# Mutating a nanobody against the repressor PuuR

The target was PuuR, a DNA-binding transcriptional repressor from Eubacteriales, or possibly one domain of it. The structures and binding outcomes described here all came from a predictive model, and none was measured.

Target sequence: MVTIDMEKTGKKIKEIRKRSGMTIRQVQEACGISAAAVCKWQNGQAMPTLDNLIILADLWDVKMDDLIVRQVS

Starting nanobody: QVKLEESGGGSVQAGGSLRLSCAASGHISSSALMGWFRQVPGKEREGVARISTSRGITWYADSVRDRFTISQDNAKNTVYLQMNSLKLEDTAIYYCTLLQIDESSPYGILAVWGQGTQVTVSS

A model of the two together, with the target as the first chain:
């Protein structure tokens, strides 16, 4: 069964944000959401919506699939 | 594999300008993020500016917005940081960075740093 590894996906989003030089505020402004929501993504407590994944992929010049870490059980 | 070659640092009086250059070589993805971080000794490094090499989309730290401009020459895999109206607080070591997707790296992300160049702003 293939599912999302929430913890590793959150860490990947956090690492891309940090290494791209963006603050949490810049991500929240780009997506039109709260800073708390961005923190939940990075902590693996929530997934970005599809619309937010599109925005993040555009910001970081990656594919939406590049943002997600899968796990096979 | 990927190497970054930086130039353009130095000393300038407040209100002056400098231009930094960073040339990338090696296996560069068709889409990458290039830009600069800076670090004052004893403090955490901070992002300054970045550009998406495939799309030309730019981002700036609030502290440098409207004073710094990042640009690129894709034919040379080179990015430039034009720094105008420099302030004392802009004094730092500036590091060119490149970030791209790389399946063989941790989290599938390759991050590369240049050697750093000193920028010193005096009154």
């Amino acid at each position: 069964m293939v599912t999302i590894d929430m913890e590793k996906t959150g860490k990947k989003i956090k690492e891309i944000r940090k290494r791209s030089g963006m603050t949490i505020r810049q991500v929240q402004e780009a997506c039109g959401i709260s800073a708390a929501a961005v923190c939940k993504w990075q902590n693996g407590q929530a997934m970005p919506t599809l619309d937010n994944l599109i925005i993040l992929a555009d910001l970081w010049d990656v594919k939406m699939d590049d943002l997600i870490v899968r796990q096979v059980s | 594999q990927v190497k970054l070659e930086e130039s353009g640092g130095g000393s300038v009086q407040a209100g002056g300008s400098l231009r930094l250059s960073c040339a990338a070589s090696g296996h560069i993805s068709s889409s990458a993020l290039m830009g600069w971080f800076r670090q004052v000794p004893g403090k955490e490094r901070e992002g300054v500016a970045r550009i998406s090499t495939s799309r030309g989309i730019t981002w700036y730290a609030d502290s440098v917005r409207d004073r710094f401009t990042i640009s690129q020459d894709n034919a040379k895999n080179t990015v430039y940081l034009q720094m105008n109206s420099l302030k004392l607080e802009d004094t730092a070591i500036y590091y060119c960075t490149l970030l791209q997707i790389d399946e063989s790296s941790p989290y599938g992300i390759l991050a590369v740093w240049g050697q750093g160049t000193q920028v010193t702003v005096s009154s």

Residues are numbered sequentially along each chain, without an antibody numbering scheme. The starting design used all three of its binding loops, the CDRs. Ser31 in CDR1 and Ser52 and Ser54 in CDR2 hydrogen-bonded to Asp61, in a loop of the target. Nearby, the binder's Arg55 formed a salt bridge with the target's Asp58, and its Leu33 rested on Trp60. CDR3 lay along the target helix carrying Lys12, Glu15, Ile16 and Arg19, and also reached Val62 and Asp66. From the framework, Phe37 touched the target's Arg19 and Gly21, while Asp62 paired with its Arg25.

A script chose the mutations. Each design was built on and compared with the best so far, called the working design.

1. I109L, in CDR3, left predicted affinity about the same. The binder's Ile109 had lain against Lys12, Glu15 and Ile16 on the target helix, and leucine touched the same residues. The two side chains are equally large and hydrophobic, and the site apparently accepted either branching pattern. The starting sequence remained the working design.

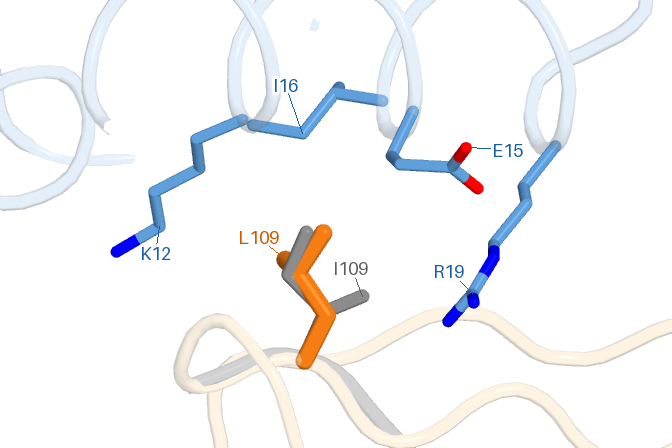
I109L beside the target's Lys12, Glu15, Ile16 and Arg19, with the old side chain gray, the new one orange and target residues blue. Here and below, any dashes link polar atoms that lie close in one sampled model; the text counts only contacts that most of the models share.

2. With S31D/L99R, in CDR1 and CDR3, computed binding went down sharply. Ser31 had hydrogen-bonded to the backbone of the target's Asp61, and Leu99 had packed against its Arg19. The model found no reliable pose for the new design. Each mutation would put a charge beside a like charge, so repulsion was plausible, but their effects could not be separated. Both were dropped.

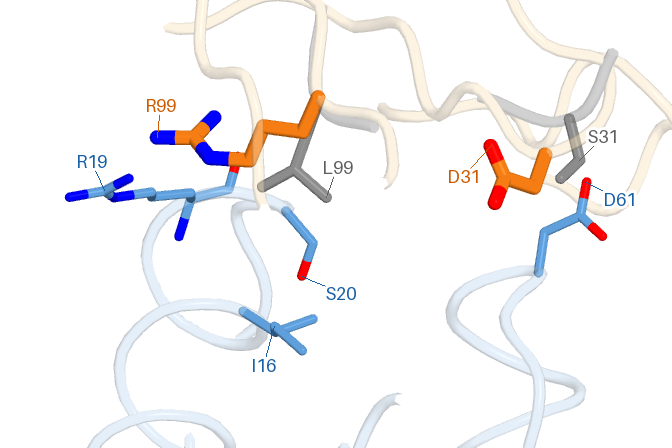
S31D/L99R laid onto the working design's pose, with the target's Ile16, Arg19, Ser20 and Asp61.

3. A111L, in CDR3, made no real difference to predicted affinity. Leucine leaned on the target's Arg19 as alanine had. Elsewhere, CDR2 gained contacts with the target's Asp58, Asp61 and Val62, and the binder's Glu103 was no longer close to Asp66, yet these shifts brought no net benefit. Extra bulk seemed tolerated but unrewarded, and Ala111 stayed.

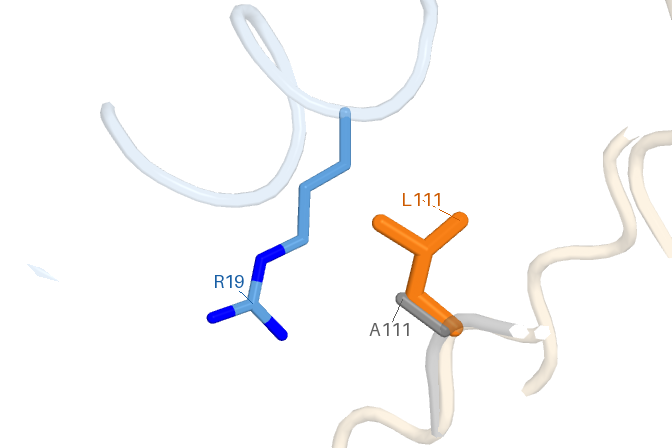
A111L next to the target's Arg19.

4. Predicted affinity decreased greatly with S52R, in CDR2. Ser52 had sat against the target's Asp61 and hydrogen-bonded to it, whereas the arginine design could not be placed with confidence. Although arginine complements an aspartate in charge, it was probably far too long for a spot where a small hydroxyl already reached its partner. Serine was retained.

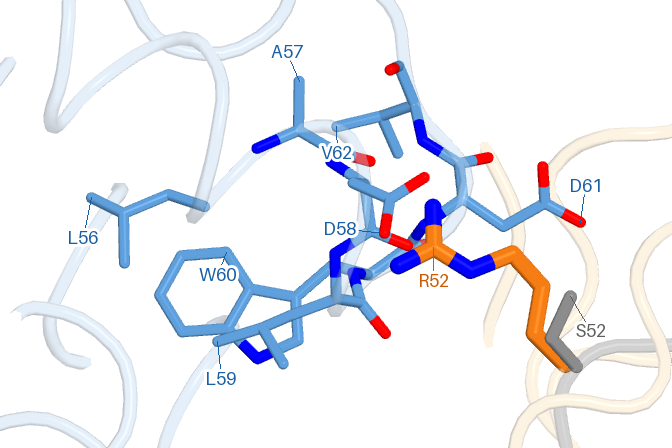
S52R laid onto the working design's pose, with the target's stretch from Leu56 to Val62.

5. L99D, in CDR3, sent computed binding down. Leucine's packing against the target's Arg19 gave way to an uncertain pose. An acid beside an arginine might look attractive, but the result suggested that this position needed a nonpolar surface against the arginine's hydrocarbon stem more than it needed an opposite charge. The mutation was discarded.

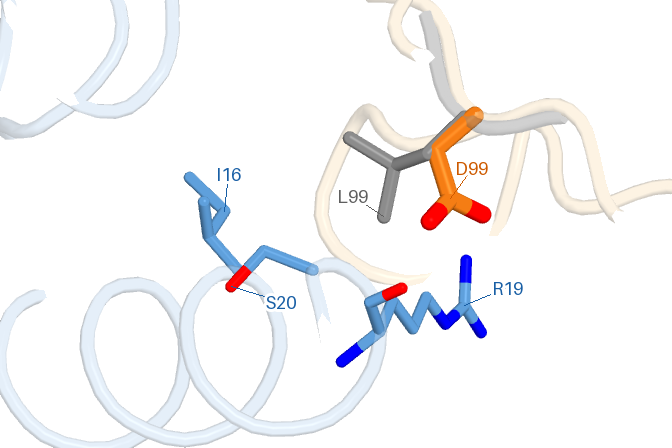
L99D with the target's Ile16, Arg19 and Ser20.

6. L33P, in CDR1, decreased predicted affinity. Leu33 had rested on the target's Trp60, while proline touched Asp61 instead, and the binder's Arg50 picked up a contact with Trp60. The short proline ring probably could not replace leucine's hydrophobic contact with the tryptophan, and it may also have constrained the backbone. Leucine stayed.

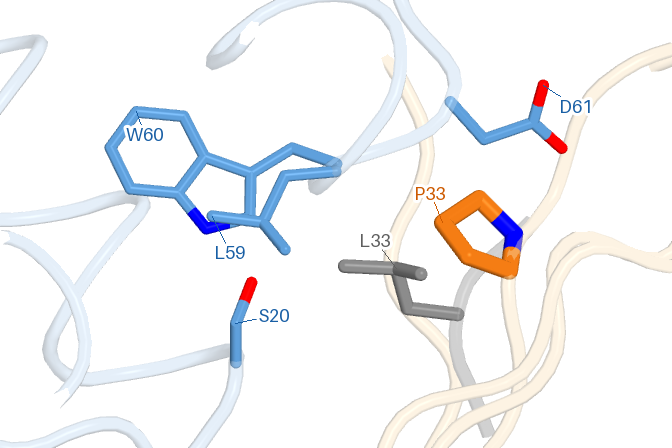
L33P among the target's Ser20, Leu59, Trp60 and Asp61.

7. Computed binding went down with L33W, at the same CDR1 position. The new tryptophan lay against the target's Ser20 rather than Trp60, and the binder's Ser31 lost its hydrogen bond to the Asp61 backbone. A smaller and a larger residue had now both given up the Trp60 contact, suggesting that leucine's size and shape suited it. The working design was unchanged.

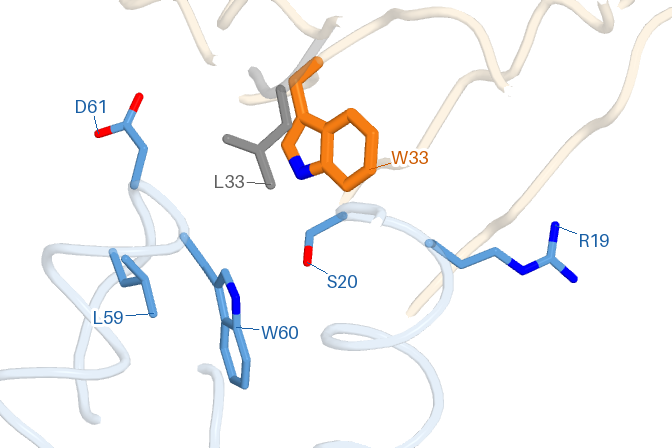
L33W with the target's Arg19, Ser20, Trp60 and Asp61.

8. R55D, in CDR2, caused a large decrease in predicted affinity. Arg55 had formed a salt bridge with the target's Asp58 and lain against Asp61, and no dependable pose emerged without it. Reversing the charge presumably replaced attraction with repulsion at this acidic patch. Arginine was kept.

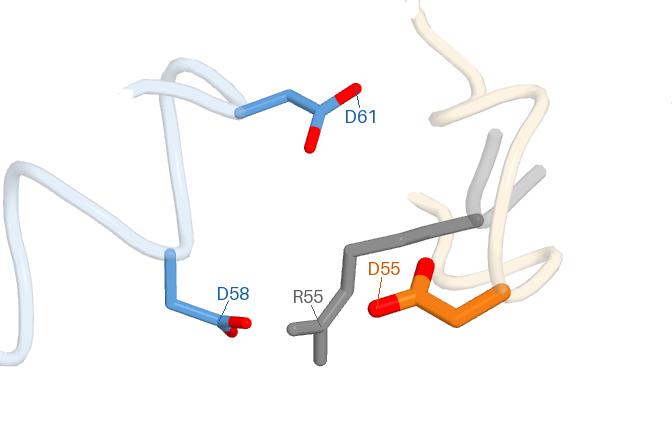
R55D near the target's Asp58 and Asp61.

9. For L99P, in CDR3, computed binding went far down. The model could not settle on a complex, so nothing could be said about what replaced leucine's contact with the target's Arg19. Proline has less reach and no backbone NH, and it may have both removed that packing and distorted the base of the loop. It was not carried forward.

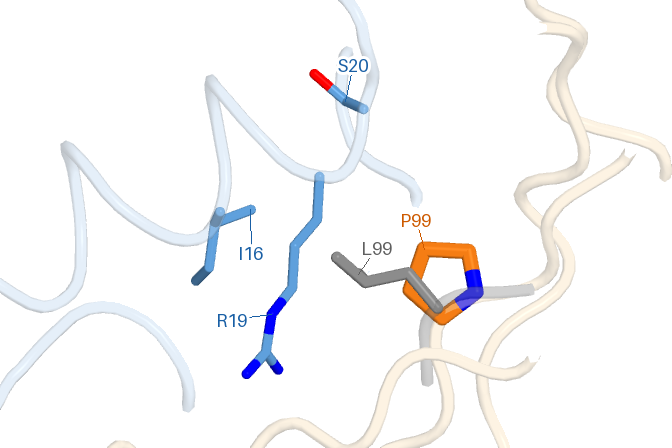
L99P with the target's Ile16, Arg19 and Ser20.

10. Predicted affinity decreased steeply with L99Y, also in CDR3. Tyrosine can stack on arginine, but here leucine's contact with the target's Arg19 was exchanged for an unreliable pose. The ring may have been too bulky for the space. Together with the aspartate and proline results, this pointed to a site selective for shape as well as nonpolar character, and Leu99 remained.

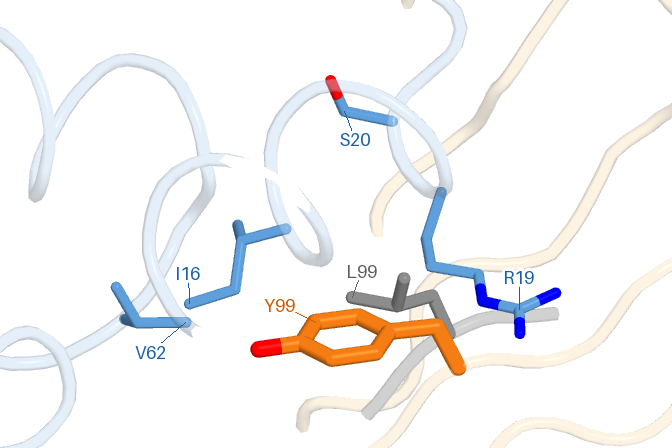
L99Y with the target's Ile16, Arg19, Ser20 and Val62.

11. S52N, in CDR2, brought computed binding down. Asparagine could in principle donate a hydrogen bond to the target's Asp61, as serine had, but the design had no trustworthy pose. The loss was smaller than with arginine, consistent with a tight space in which more bulk cost more. The mutation was set aside.

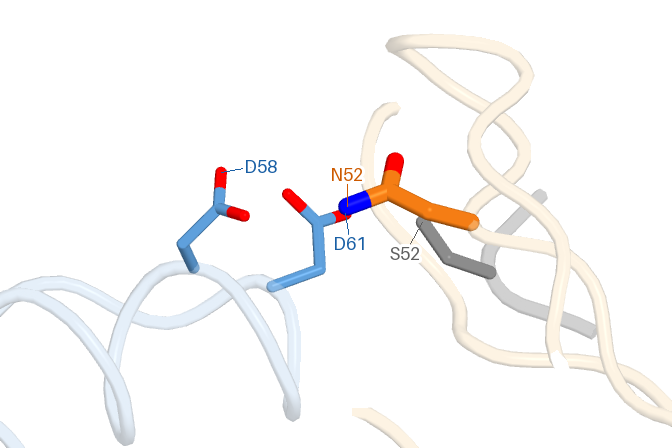
S52N beside the target's Asp58 and Asp61.

12. With I101A, in CDR3, predicted affinity decreased. Ile101 had covered the target's Val62 and Asp66, whereas alanine only grazed Asp66. The binder's Phe37 also lost contact with Arg19. A new backbone hydrogen bond from Ile109 to Arg19 and the separation of Glu103 from Asp66 did not compensate. Lost hydrophobic packing on Val62 was the likeliest cause, and isoleucine stayed.

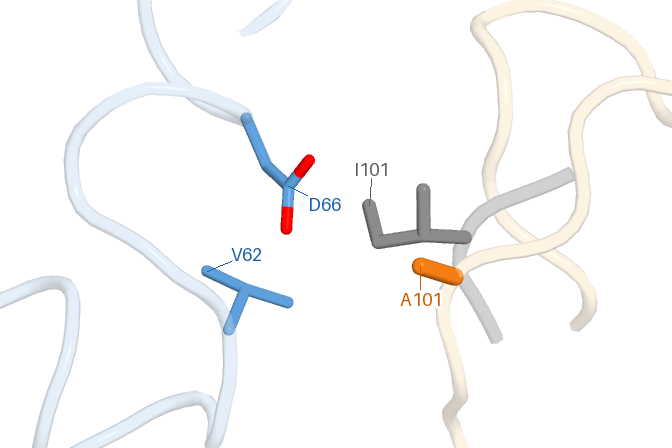
I101A next to the target's Val62 and Asp66.

13. A32K/T58I, in CDR1 and CDR2, increased predicted affinity. Lys32, like the alanine before it, only brushed the target's Asp61, and neither threonine nor isoleucine at binder position 58 made lasting contact. Nearby, the backbone of the binder's Thr53 gained a hydrogen bond to Asp61, and Arg55 gained hydrogen bonds to the backbone of the target's Ala57 and Val62. CDR2 may have become better seated, although some of these bonds had appeared without benefit in design 3. Neither mutation could be credited alone, and both entered the working design.

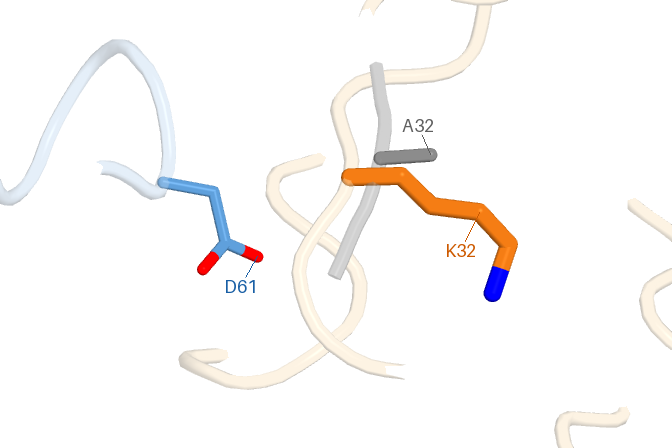
A32K, from the A32K/T58I design, near the target's Asp61.

14. Computed binding went down by a wide margin with S54A/L99I, in CDR2 and CDR3. Ser54 had hydrogen-bonded to the target's Asp61 through both backbone and side chain, and Leu99 had packed on Arg19. The new design yielded no convincing pose. Alanine removed a hydroxyl, while isoleucine moved a branch closer to the backbone, and either or both could have been responsible. Neither was kept.

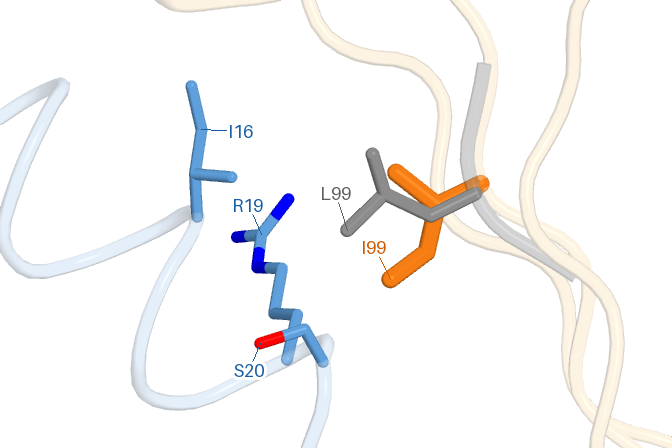
L99I, from the S54A/L99I design, with the target's Ile16, Arg19 and Ser20.

15. S105L, in CDR3, left computed binding essentially level. Neither serine nor leucine touched the target consistently, so the added hydrophobic surface seemed to have nothing to pack against. A salt bridge appeared between the binder's Glu103 and the target's Lys12, without an overall gain. Ser105 was retained.

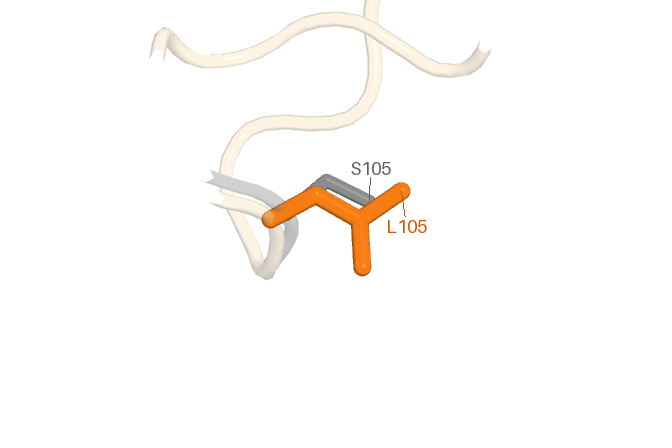
S105L, with no target residue close enough to be drawn.

16. Predicted affinity increased with E103S, in CDR3. Glu103 had placed its negative charge near the target's Asp66, while serine made no persistent contact. The benefit probably came from removing repulsion, which showed how a design could improve without adding an interaction. Ser103 joined Lys32 and Ile58 in the working design.

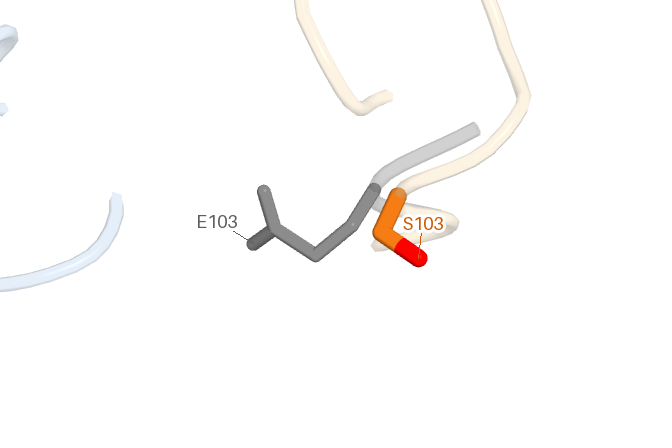
E103S, with no target residue within drawing range.

17. I109L, in CDR3 of this updated design, produced no appreciable change in predicted affinity. Isoleucine had touched the target's Glu15, Ile16 and Arg19, and leucine kept Glu15 and Ile16. The binder's Phe37 regained Arg19 and its Asp62 paired again with Arg25, while Ser31 lost its hydrogen bond to the Asp61 backbone. These exchanges apparently balanced, and Ile109 stayed.

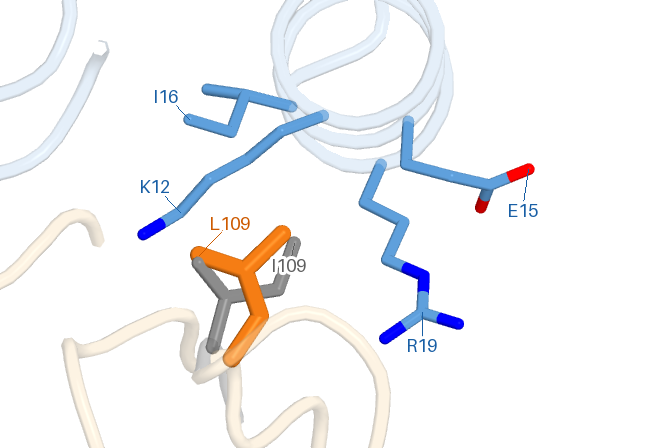
I109L beside the target's Lys12, Glu15, Ile16 and Arg19.

18. With A111D, in CDR3, computed binding went up. Aspartate packed against the target's Arg19, as alanine had. Elsewhere, the binder's Trp59 gained contact with Gly21 and Met22, while Arg50 lost Met22. Since leucine at this position had changed little, attraction between the acid and Arg19 was a more plausible explanation than size, although no salt bridge was seen. Asp111 was added to the working design.

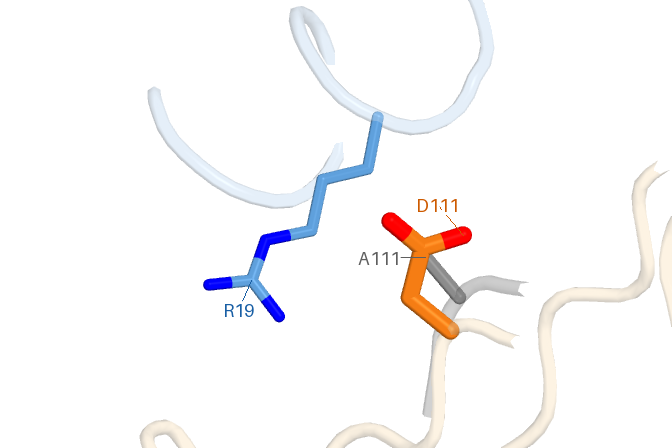
A111D next to the target's Arg19.

19. Predicted affinity held steady when I109L was made in CDR3 alongside Asp111. Isoleucine had contacted the target's Ile16 and Arg19, and leucine added Glu15 without a clear benefit. The two residues again appeared interchangeable against this helix, and the working design kept isoleucine.

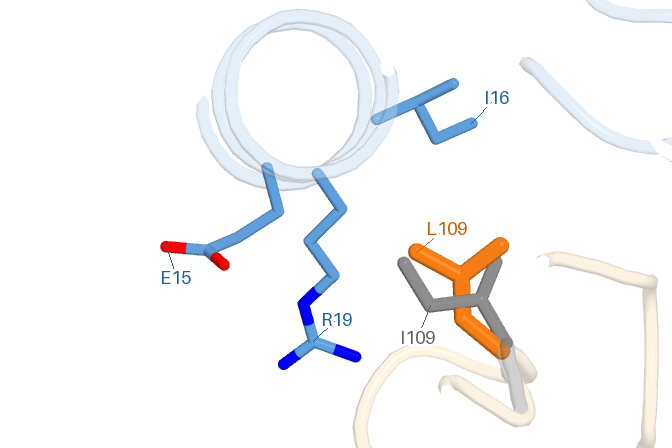
I109L with the target's Glu15, Ile16 and Arg19.

The best design overall was design 18, carrying A32K/T58I/E103S/A111D. Its predicted affinity was far above that of the starting design, although the model was only moderately confident of the interface.

Final sequence: QVKLEESGGGSVQAGGSLRLSCAASGHISSSKLMGWFRQVPGKEREGVARISTSRGIIWYADSVRDRFTISQDNAKNTVYLQMNSLKLEDTAIYYCTLLQIDSSSPYGILDVWGQGTQVTVSS

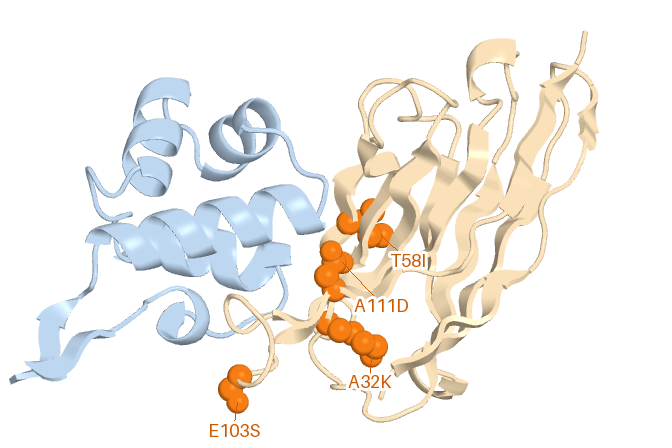
The final complex, with the target pale blue, the binder pale orange and the side chains that differ from the start as orange spheres.

At the target's acidic Asp58 and Asp61, the predictions favored small hydrogen-bonding residues backed by a positive charge. The binder's Ser52 fitted closely against Asp61, Ser54 and the Thr53 backbone hydrogen-bonded to it, and Arg55 formed salt bridges with both aspartates. Ser54 was never mutated alone, so its importance was less certain. Lys32 and Ile58 were favored as a pair, perhaps through an indirect effect on this region.

On the nonpolar surfaces, the predictions favored aliphatic side chains of the right size: binder Leu33 on the target's Trp60, Leu99 on Arg19, Ile101 on Val62, and isoleucine or leucine at position 109 on Ile16. The target's Arg19 illustrated why placement matters, since aspartate improved computed binding at binder position 111 and worsened it at 99. Near the target's Asp66, neutral serine was preferred to glutamate at binder position 103. The binder's Phe37, Arg50 and Trp59 covered the target around Ser20, and its Asp62 paired with Arg25, but none of these was tested by mutation.

The predictions argued against acids facing the target's aspartates, larger residues at binder position 52, proline or large aromatic rings at 33 and 99, and trimming Ile101 to alanine. Added hydrophobic bulk at 105 or 111 brought no predicted gain.